Interviewer: The target is a cytidyltransferase-like domain-containing protein.

Target sequence: MSKKVVITSGYFNPIHIGHINLIKEAKKLGDFLVVIVNNDEQVKIKNSVNFMPQQERMEIVKALKYADHVFLSVDKDKSVAESLKAVAKLYPGELFFAKGGDRNIDNIPDQEKKVCEEFSIKVISGVGGDKIQSSSWLLNKIKSSS

Starting minibinder: MDPEYRLLSYMMKFADKAARARDSKDPEEKEAYLAAYRDRRRDFERFARENGLEDEARRIIRILRELGFLGPEQQ

The predicted pose of the binder on its target:
């Protein structure tokens, strides 16, 4: 029986409690968690202040000990589509992409949507936060075919 | 843990060193990271051999090269 590999992503620039809740709840959804960290060039593209170099942001996420692996983004735009593709090619198992806030399959970047469709990555919405969103959390959780 | 996932843990260790070497601006620091990369790459290849995962290891290396994690100096 294949492992459930959950993928999530973020800038973590700087990390805050919302990020911690996302990562912690994403780990609960599967057997193996990969966290994609946006690179420094992506911070520049967003015209954001870079509070910490990418390697420090990686080390902080690793220190939380929820992520089994922390993957530095290979993307050159604002999306994580190429990173999603890389993880899908490298990691065997059933793949899930956990999104926090109001992000879902309908409003993520088109490139990410295309990769999720190509590699059969199931998008799970509403992950993380101070409390579990009721119906959307229940409907989007990884609980089919366990 | 499943040996395939353990192999990926070994992969992440050498990929981290390769990325640090690529990003380093100090020649001495860069060379230190390249040496660490070679050691971690050797551990990865040894684990693959010991577990019958040589084909998977070759596939992983090919993917990492396609992604730009491994350049000429990480042969």
């Amino acid at each position: 029986m294949s492992k459930k590999v959950v993928i999530t992503s973020g800038y973590f620039n700087p990390i805050h409690i919302g990020h911690i809740n996302l990562i912690k709840e994403a780990k609960k959804l599967g057997d193996f968690l990969v966290v994609i960290v946006n690179n420094d060039e992506q911070v520049k593209i967003k015209n954001s202040v870079n509070f910490m170099p990418q390697q420090e942001r990686m080390e902080i996420v690793k220190a939380l000990k929820y992520a089994d692996h922390v993957f530095l983004s290979v993307d050159k735009d604002k999306s994580v589509a190429e990173s999603l593709k890389a993880v899908a090619k490298l990691y065997p198992g059933e793949l899930f992409f956990a999104k926090g806030g109001d992000r879902n399959i309908d409003n993520i970047p088109d490139q990410e949507k295309k990769v999720c469709e190509e590699f059969s990555i199931k998008v799970i919405s509403g992950v993380g936060g101070d409390k579990i969103q009721s119906s959307s959390w229940l409907l989007n959780k990884i609980k089919s075919s366990s | 843990m499943d040996p395939e996932y353990r192999l990926l843990s070994y992969m992440m260790k050498f990929a981290d060193k390769a990325a640090r070497a690529r990003d380093s601006k100090d020649p001495e620091e860069k060379e230190a990271y390249l040496a660490a990369y070679r050691d971690r790459r050797r551990d990865f290849e040894r684990f693959a051999r010991e577990n019958g995962l040589e084909d998977e290891a070759r596939r992983i290396i090919r993917i990492l090269r396609e992604l730009g994690f491994l350049g000429p100096e990480q042969q």

All structures and outcomes here are computed predictions, not measurements.

What happens with p.Tyr5Val and p.Leu8Ile, in the binder's first helix?

Designer: A large predicted loss. Binder Tyr5 lies against target Lys3, Val5, Phe32 and Pro92, while binder Leu8 meets target Leu90 and Tyr91. The variant cannot be placed reliably. Beta-branched side chains may fit this helix poorly, but neither substitution can be blamed alone.

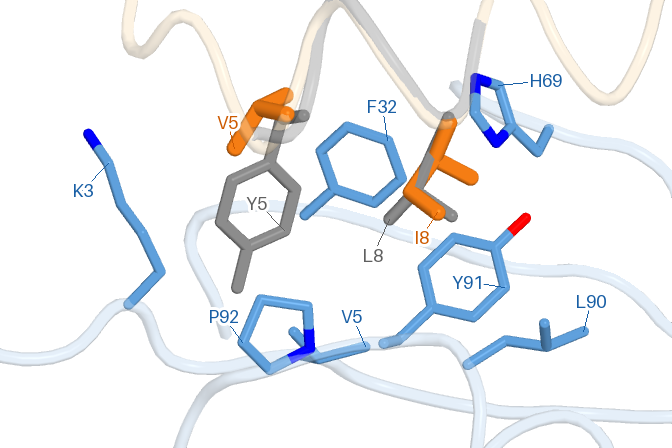
p.Tyr5Val and p.Leu8Ile overlaid on the parent's pose, with old side chains gray, new ones orange, and target residues including Phe32, Leu90 and Pro92 blue. Each close-up shows one of several predicted models, with close polar atoms joined by dashes; the text counts only contacts that most of the models share.

Interviewer: And p.Met11Leu, in the same helix?

Designer: It is expected to reduce affinity sharply. Binder Met11 rests on target Leu90, and with leucine no dependable binding arrangement emerges. Methionine's reach and flexibility may be needed.

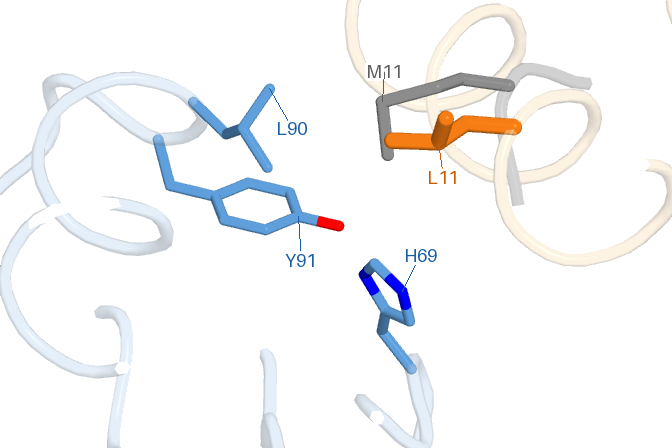
p.Met11Leu beside target His69, Leu90 and Tyr91.

Interviewer: What about p.Tyr5Phe with p.Phe69Leu, in the loop after the third helix?

Designer: The pair is expected to enhance affinity, and this variant becomes the parent. Binder Phe5 gives up tyrosine's hydrogen bond to the target Pro92 backbone, but keeps its packing and adds target Tyr91. Binder Leu69 retains target Val74 but loses Phe71, and binder Met1 leaves target Phe32. The hydroxyl appears dispensable, though either substitution could account for the gain.

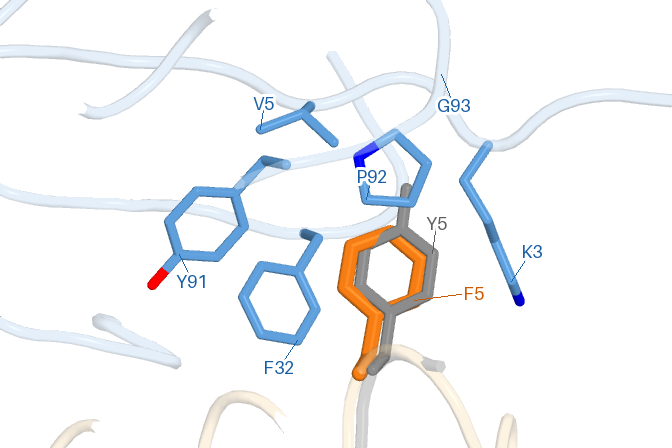
p.Tyr5Phe among target Lys3, Val5, Phe32, Tyr91 and Pro92.

Interviewer: How does p.Phe5Trp compare?

Designer: It is far inferior by the score. Tryptophan keeps the same neighbours and reaches target Met1, but binder Leu8 separates from target Leu90. The larger ring may displace the helix.

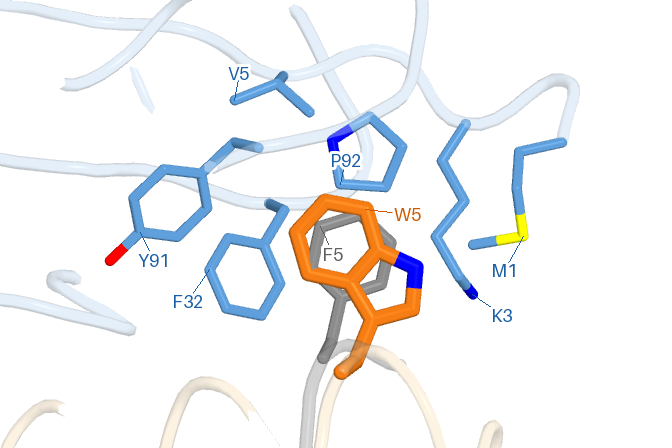
p.Phe5Trp with target Met1, Val5, Phe32 and Pro92.

Interviewer: And p.Ile60Phe, in the third helix?

Designer: That is expected to hurt. Both side chains touch target Leu90, and binder Asp23 even gains a hydrogen bond to target Gln54, so the contacts do not explain the loss.

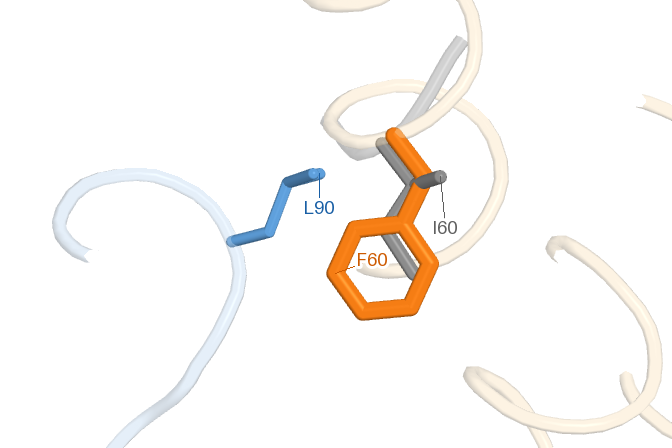
p.Ile60Phe beside target Leu90.

Interviewer: What does p.Ala15Leu do in the first helix?

Designer: It gives a predicted gain and is carried forward. Neither residue makes lasting contact with the target. Elsewhere, binder Met1 returns to target Phe32, and binder Asp23 hydrogen-bonds to target Gln54 and Gln55. Leucine may act indirectly, by improving the binder's own packing.

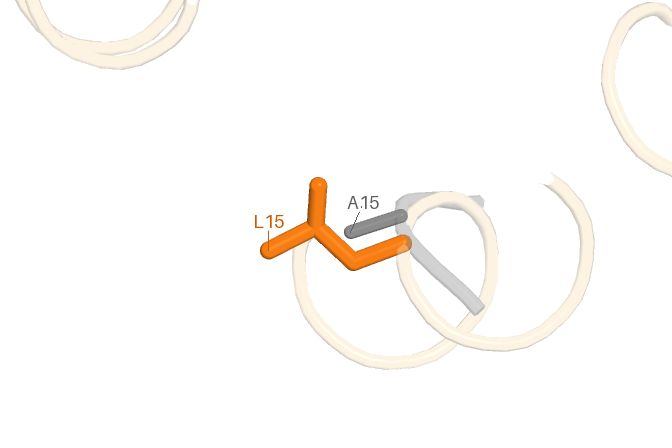
p.Ala15Leu, with no target residue near enough to draw.

Interviewer: What about p.Met12Val, one turn earlier?

Designer: It is expected to reduce affinity. Binder Met12 spans target His69 and Phe71 on a strand, whereas valine touches only His69, probably because it is too short to cover both rings.

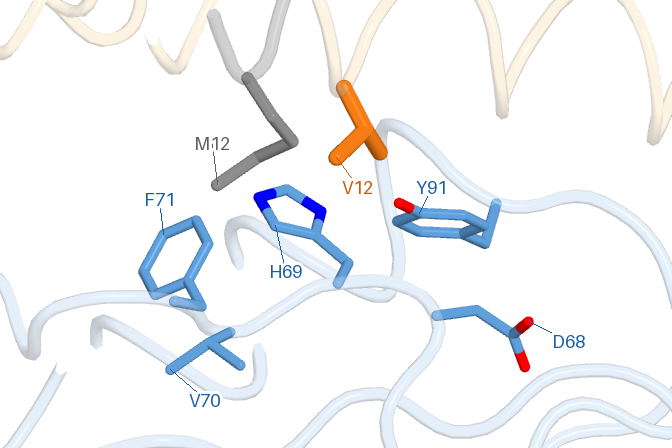
p.Met12Val facing target His69, Val70 and Phe71.

Interviewer: And p.Met1Trp at the amino terminus, with p.Arg20Thr in the first helix?

Designer: Together they are expected to hurt badly. Tryptophan keeps target Phe32 and adds Asp31, but threonine loses arginine's salt bridge to target Glu59 and its packing against Gln55. Binder Asp23 also loses its hydrogen bonds. The missing polar contacts are a plausible cause, although the two effects are not separated.

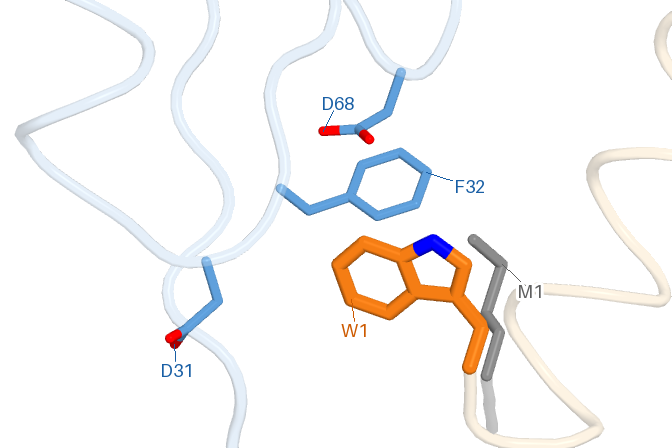
p.Met1Trp near target Asp31, Phe32 and Asp68.

Interviewer: How does p.Phe5Arg fare?

Designer: A large predicted loss, with no trustworthy placement on the target. The ring covers a mostly nonpolar patch beside target Lys3, where a positive charge is probably unwelcome.

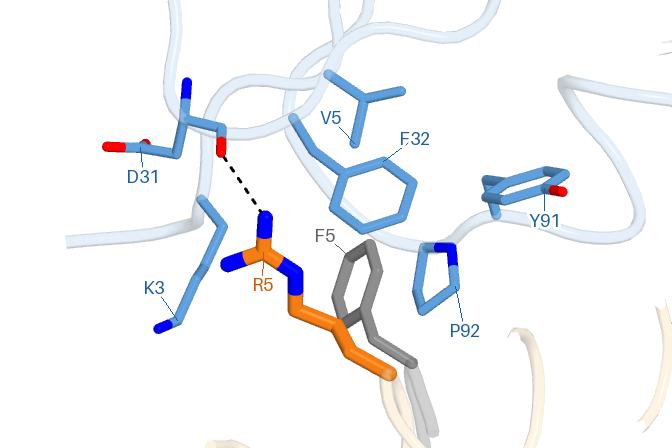
p.Phe5Arg with target Lys3, Val5, Phe32 and Pro92.

Interviewer: And p.Arg59Ala, in the third helix?

Designer: The variant is inferior by the score. Binder Arg59 donates a hydrogen bond to the backbone of target Lys89, which alanine's methyl group cannot do. Binder Asp23 also loses its bond to target Gln55.

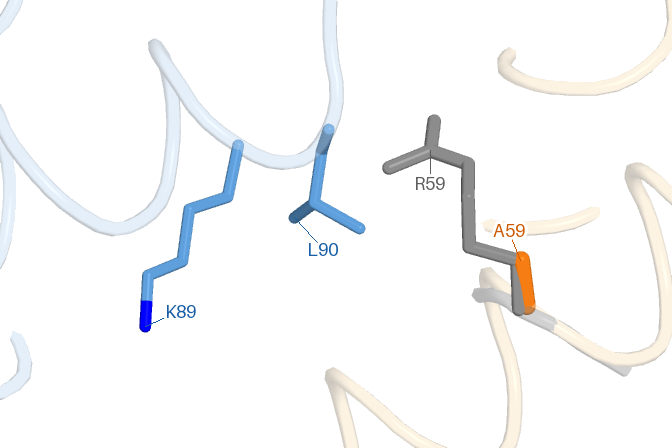
p.Arg59Ala beside target Lys89 and Leu90.

Interviewer: What about p.Asp16Ala in the first helix with p.Leu67Val in the third?

Designer: They are expected to reduce affinity greatly. In the parent, binder Asp16 forms a salt bridge with target Lys62, despite the like charge of nearby Glu59, and binder Leu67 touches target Ala86. The variant's position is uncertain. Losing the charge, shortening the nonpolar side chain, or both could be responsible.

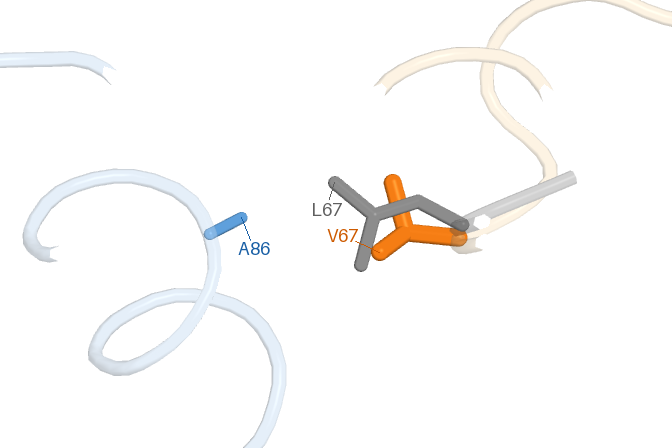
p.Leu67Val overlaid on the parent's pose, near target Ala86.

Interviewer: And p.Met12Tyr with p.Asp23Gln, both in the first helix?

Designer: The predicted loss is large. Tyrosine hydrogen-bonds to the target Val70 backbone but loses Phe71, while glutamine only grazes target Gln54 and Gln55, where aspartate makes hydrogen bonds. Binder Ser9 also loses its bond to target His69. The new backbone bond apparently cannot offset these disruptions.

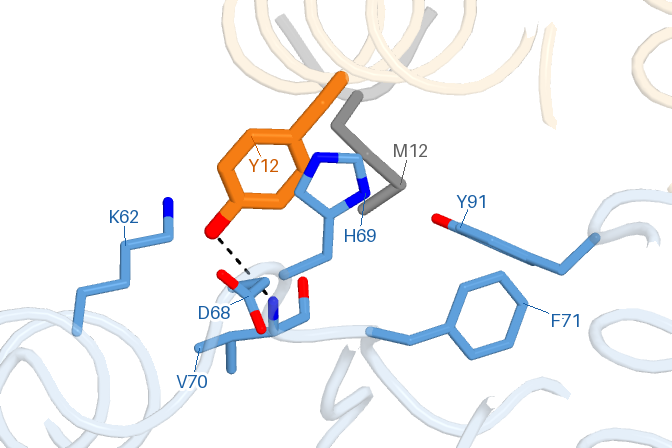
p.Met12Tyr facing target His69, Val70 and Phe71.

Interviewer: What follows from p.Phe5Ile with p.Arg20Ser?

Designer: This variant is far inferior by the score. Isoleucine loses target Val5, and serine reaches neither Gln55 nor Glu59 on the target. Both ends of the first helix lose contacts, so either substitution may contribute.

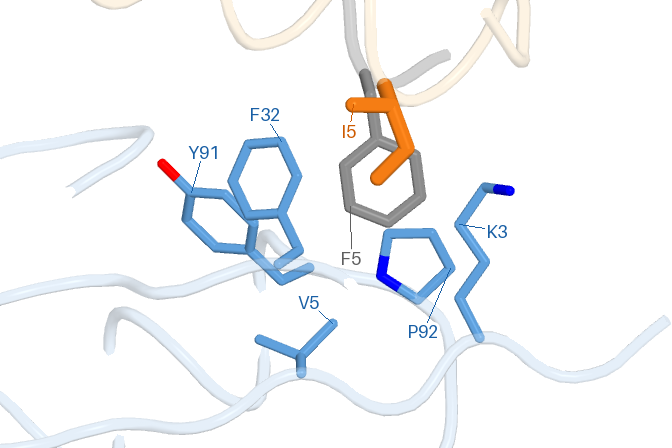
p.Phe5Ile among target Lys3, Val5, Phe32 and Pro92.

Interviewer: And p.Arg20Asn alone?

Designer: It is expected to hurt. Asparagine merely brushes target Gln55 and forms no salt bridge with Glu59. This isolates binder position 20 and suggests that arginine's length and charge matter, consistent with the threonine and serine variants.

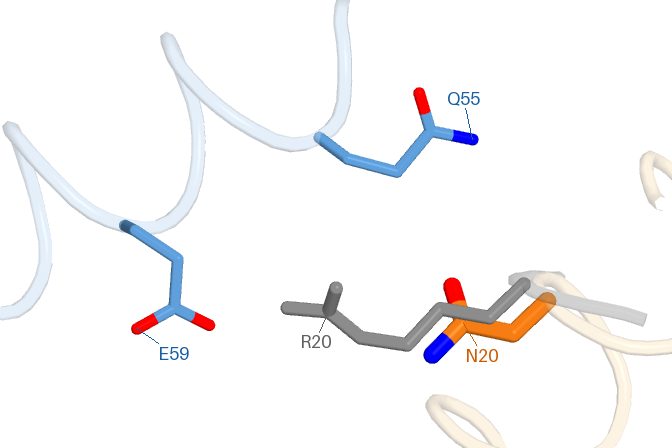
p.Arg20Asn near target Gln55 and Glu59.

Interviewer: How about p.Leu67Phe?

Designer: It is expected to help, and the variant becomes the parent. Leucine touches only target Ala86, while phenylalanine extends across Lys85, Ala86 and Lys89, plausibly using the lysines' hydrocarbon stems as a packing surface. Binder Glu66 gains a salt bridge to target Lys89, and binder Leu69 now reaches target Phe71.

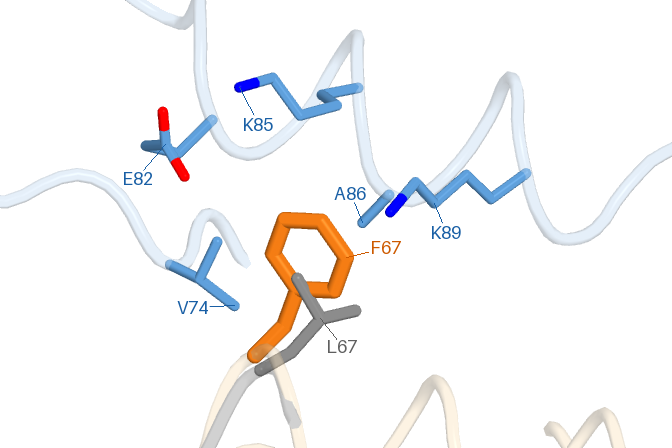
p.Leu67Phe beside target Lys85, Ala86 and Lys89.

Interviewer: What about p.Leu69Phe, restoring the starting residue?

Designer: A large predicted loss. Binder Leu69 sits against target Phe71 and Val74, and the variant has no convincing bound arrangement. Phenylalanine fits here in the starting design, so context seems to matter: it may now crowd binder Phe67.

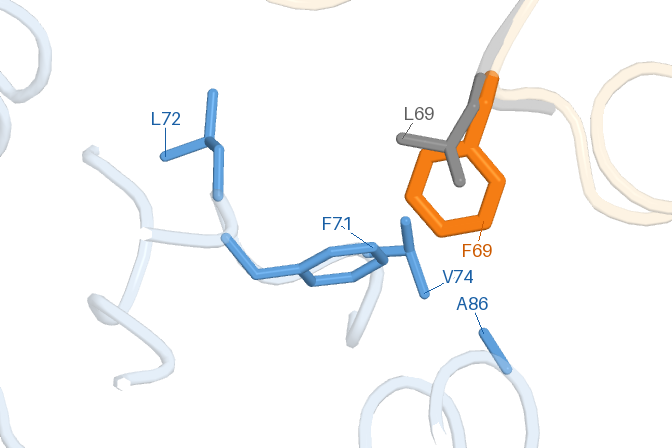
p.Leu69Phe overlaid on the parent's pose, near target Phe71, Val74 and Ala86.

Interviewer: And p.Phe5Trp on this parent?

Designer: It is again expected to reduce affinity, though less severely. Tryptophan adds target Tyr91, but binder Leu8, Ser9 and Met12 lose target Leu90, His69 and Phe71, respectively. As before, extra bulk seems to cost contacts further along the helix.

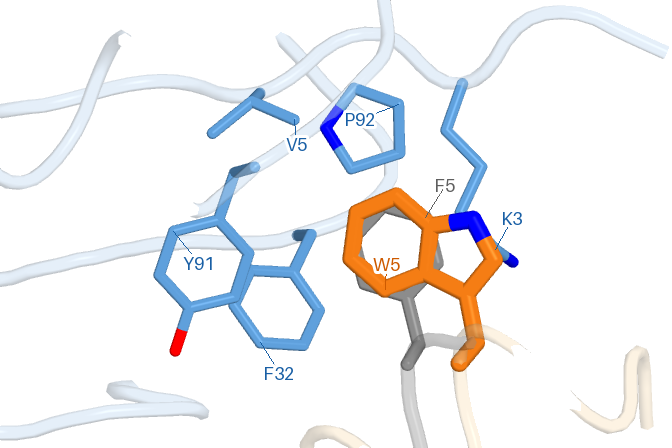
p.Phe5Trp among target Val5, Phe32, Tyr91 and Pro92.

Interviewer: What does p.Leu69Val do?

Designer: It is expected to hurt substantially, and the binder cannot be positioned with confidence. Valine may be too short to reach target Phe71 and Val74. Alongside the phenylalanine result, this suggests a narrow size preference in this parent.

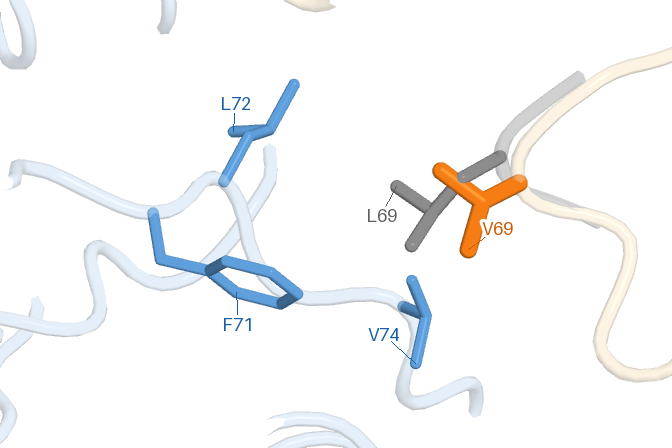
p.Leu69Val overlaid on the parent's pose, near target Phe71, Leu72 and Val74.

Interviewer: Which design ranks highest overall?

Designer: The one carrying p.Tyr5Phe, p.Ala15Leu, p.Leu67Phe and p.Phe69Leu. It is far superior to the start by the score, and its interface is confidently predicted.

Final sequence: MDPEFRLLSYMMKFLDKAARARDSKDPEEKEAYLAAYRDRRRDFERFARENGLEDEARRIIRILREFGLLGPEQQ

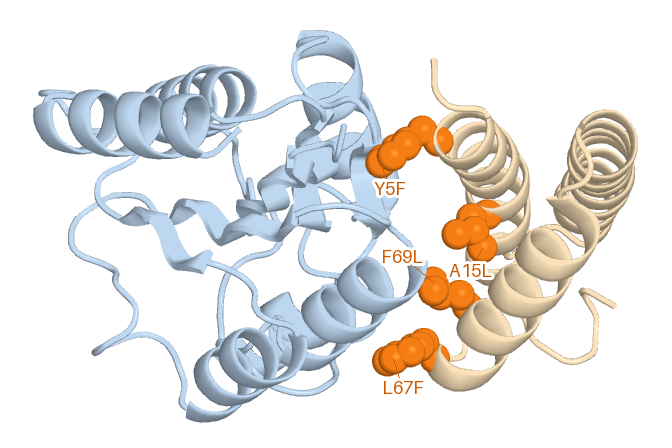
The final complex, with the target pale blue, the binder pale orange, and side chains that differ from the start as orange spheres.

Interviewer: What does this target want from a binder?

Designer: The predictions favor closely sized nonpolar side chains bordered by polar contacts. On the binder's first helix, that means phenylalanine at 5 against target Val5, Phe32 and Pro92, Leu8 and Met11 against target Leu90, and a long, flexible Met12 across target His69 and Phe71. Further along the binder, Ile60, Ile63 and Leu64 also gather around target Leu90, an aromatic ring at 67 covers target Lys85, Ala86 and Lys89, and leucine at 69 meets target Phe71 and Val74. Binder Leu15 seems to help indirectly.

Among polar contacts, single substitutions support binder Arg20 for target Glu59 and binder Arg59 for the target Lys89 backbone. The model also pairs binder Asp16 with target Lys62 and binder Asp23 with target Gln54 and Gln55, though neither aspartate is changed alone.

The predictions disfavor tryptophan or arginine at binder position 5, leucine at 11, phenylalanine at 60, shortening at 12, 20 or 59, and either valine or phenylalanine at 69 once Phe67 is present. They favor added bulk where the neighbouring contacts survive it.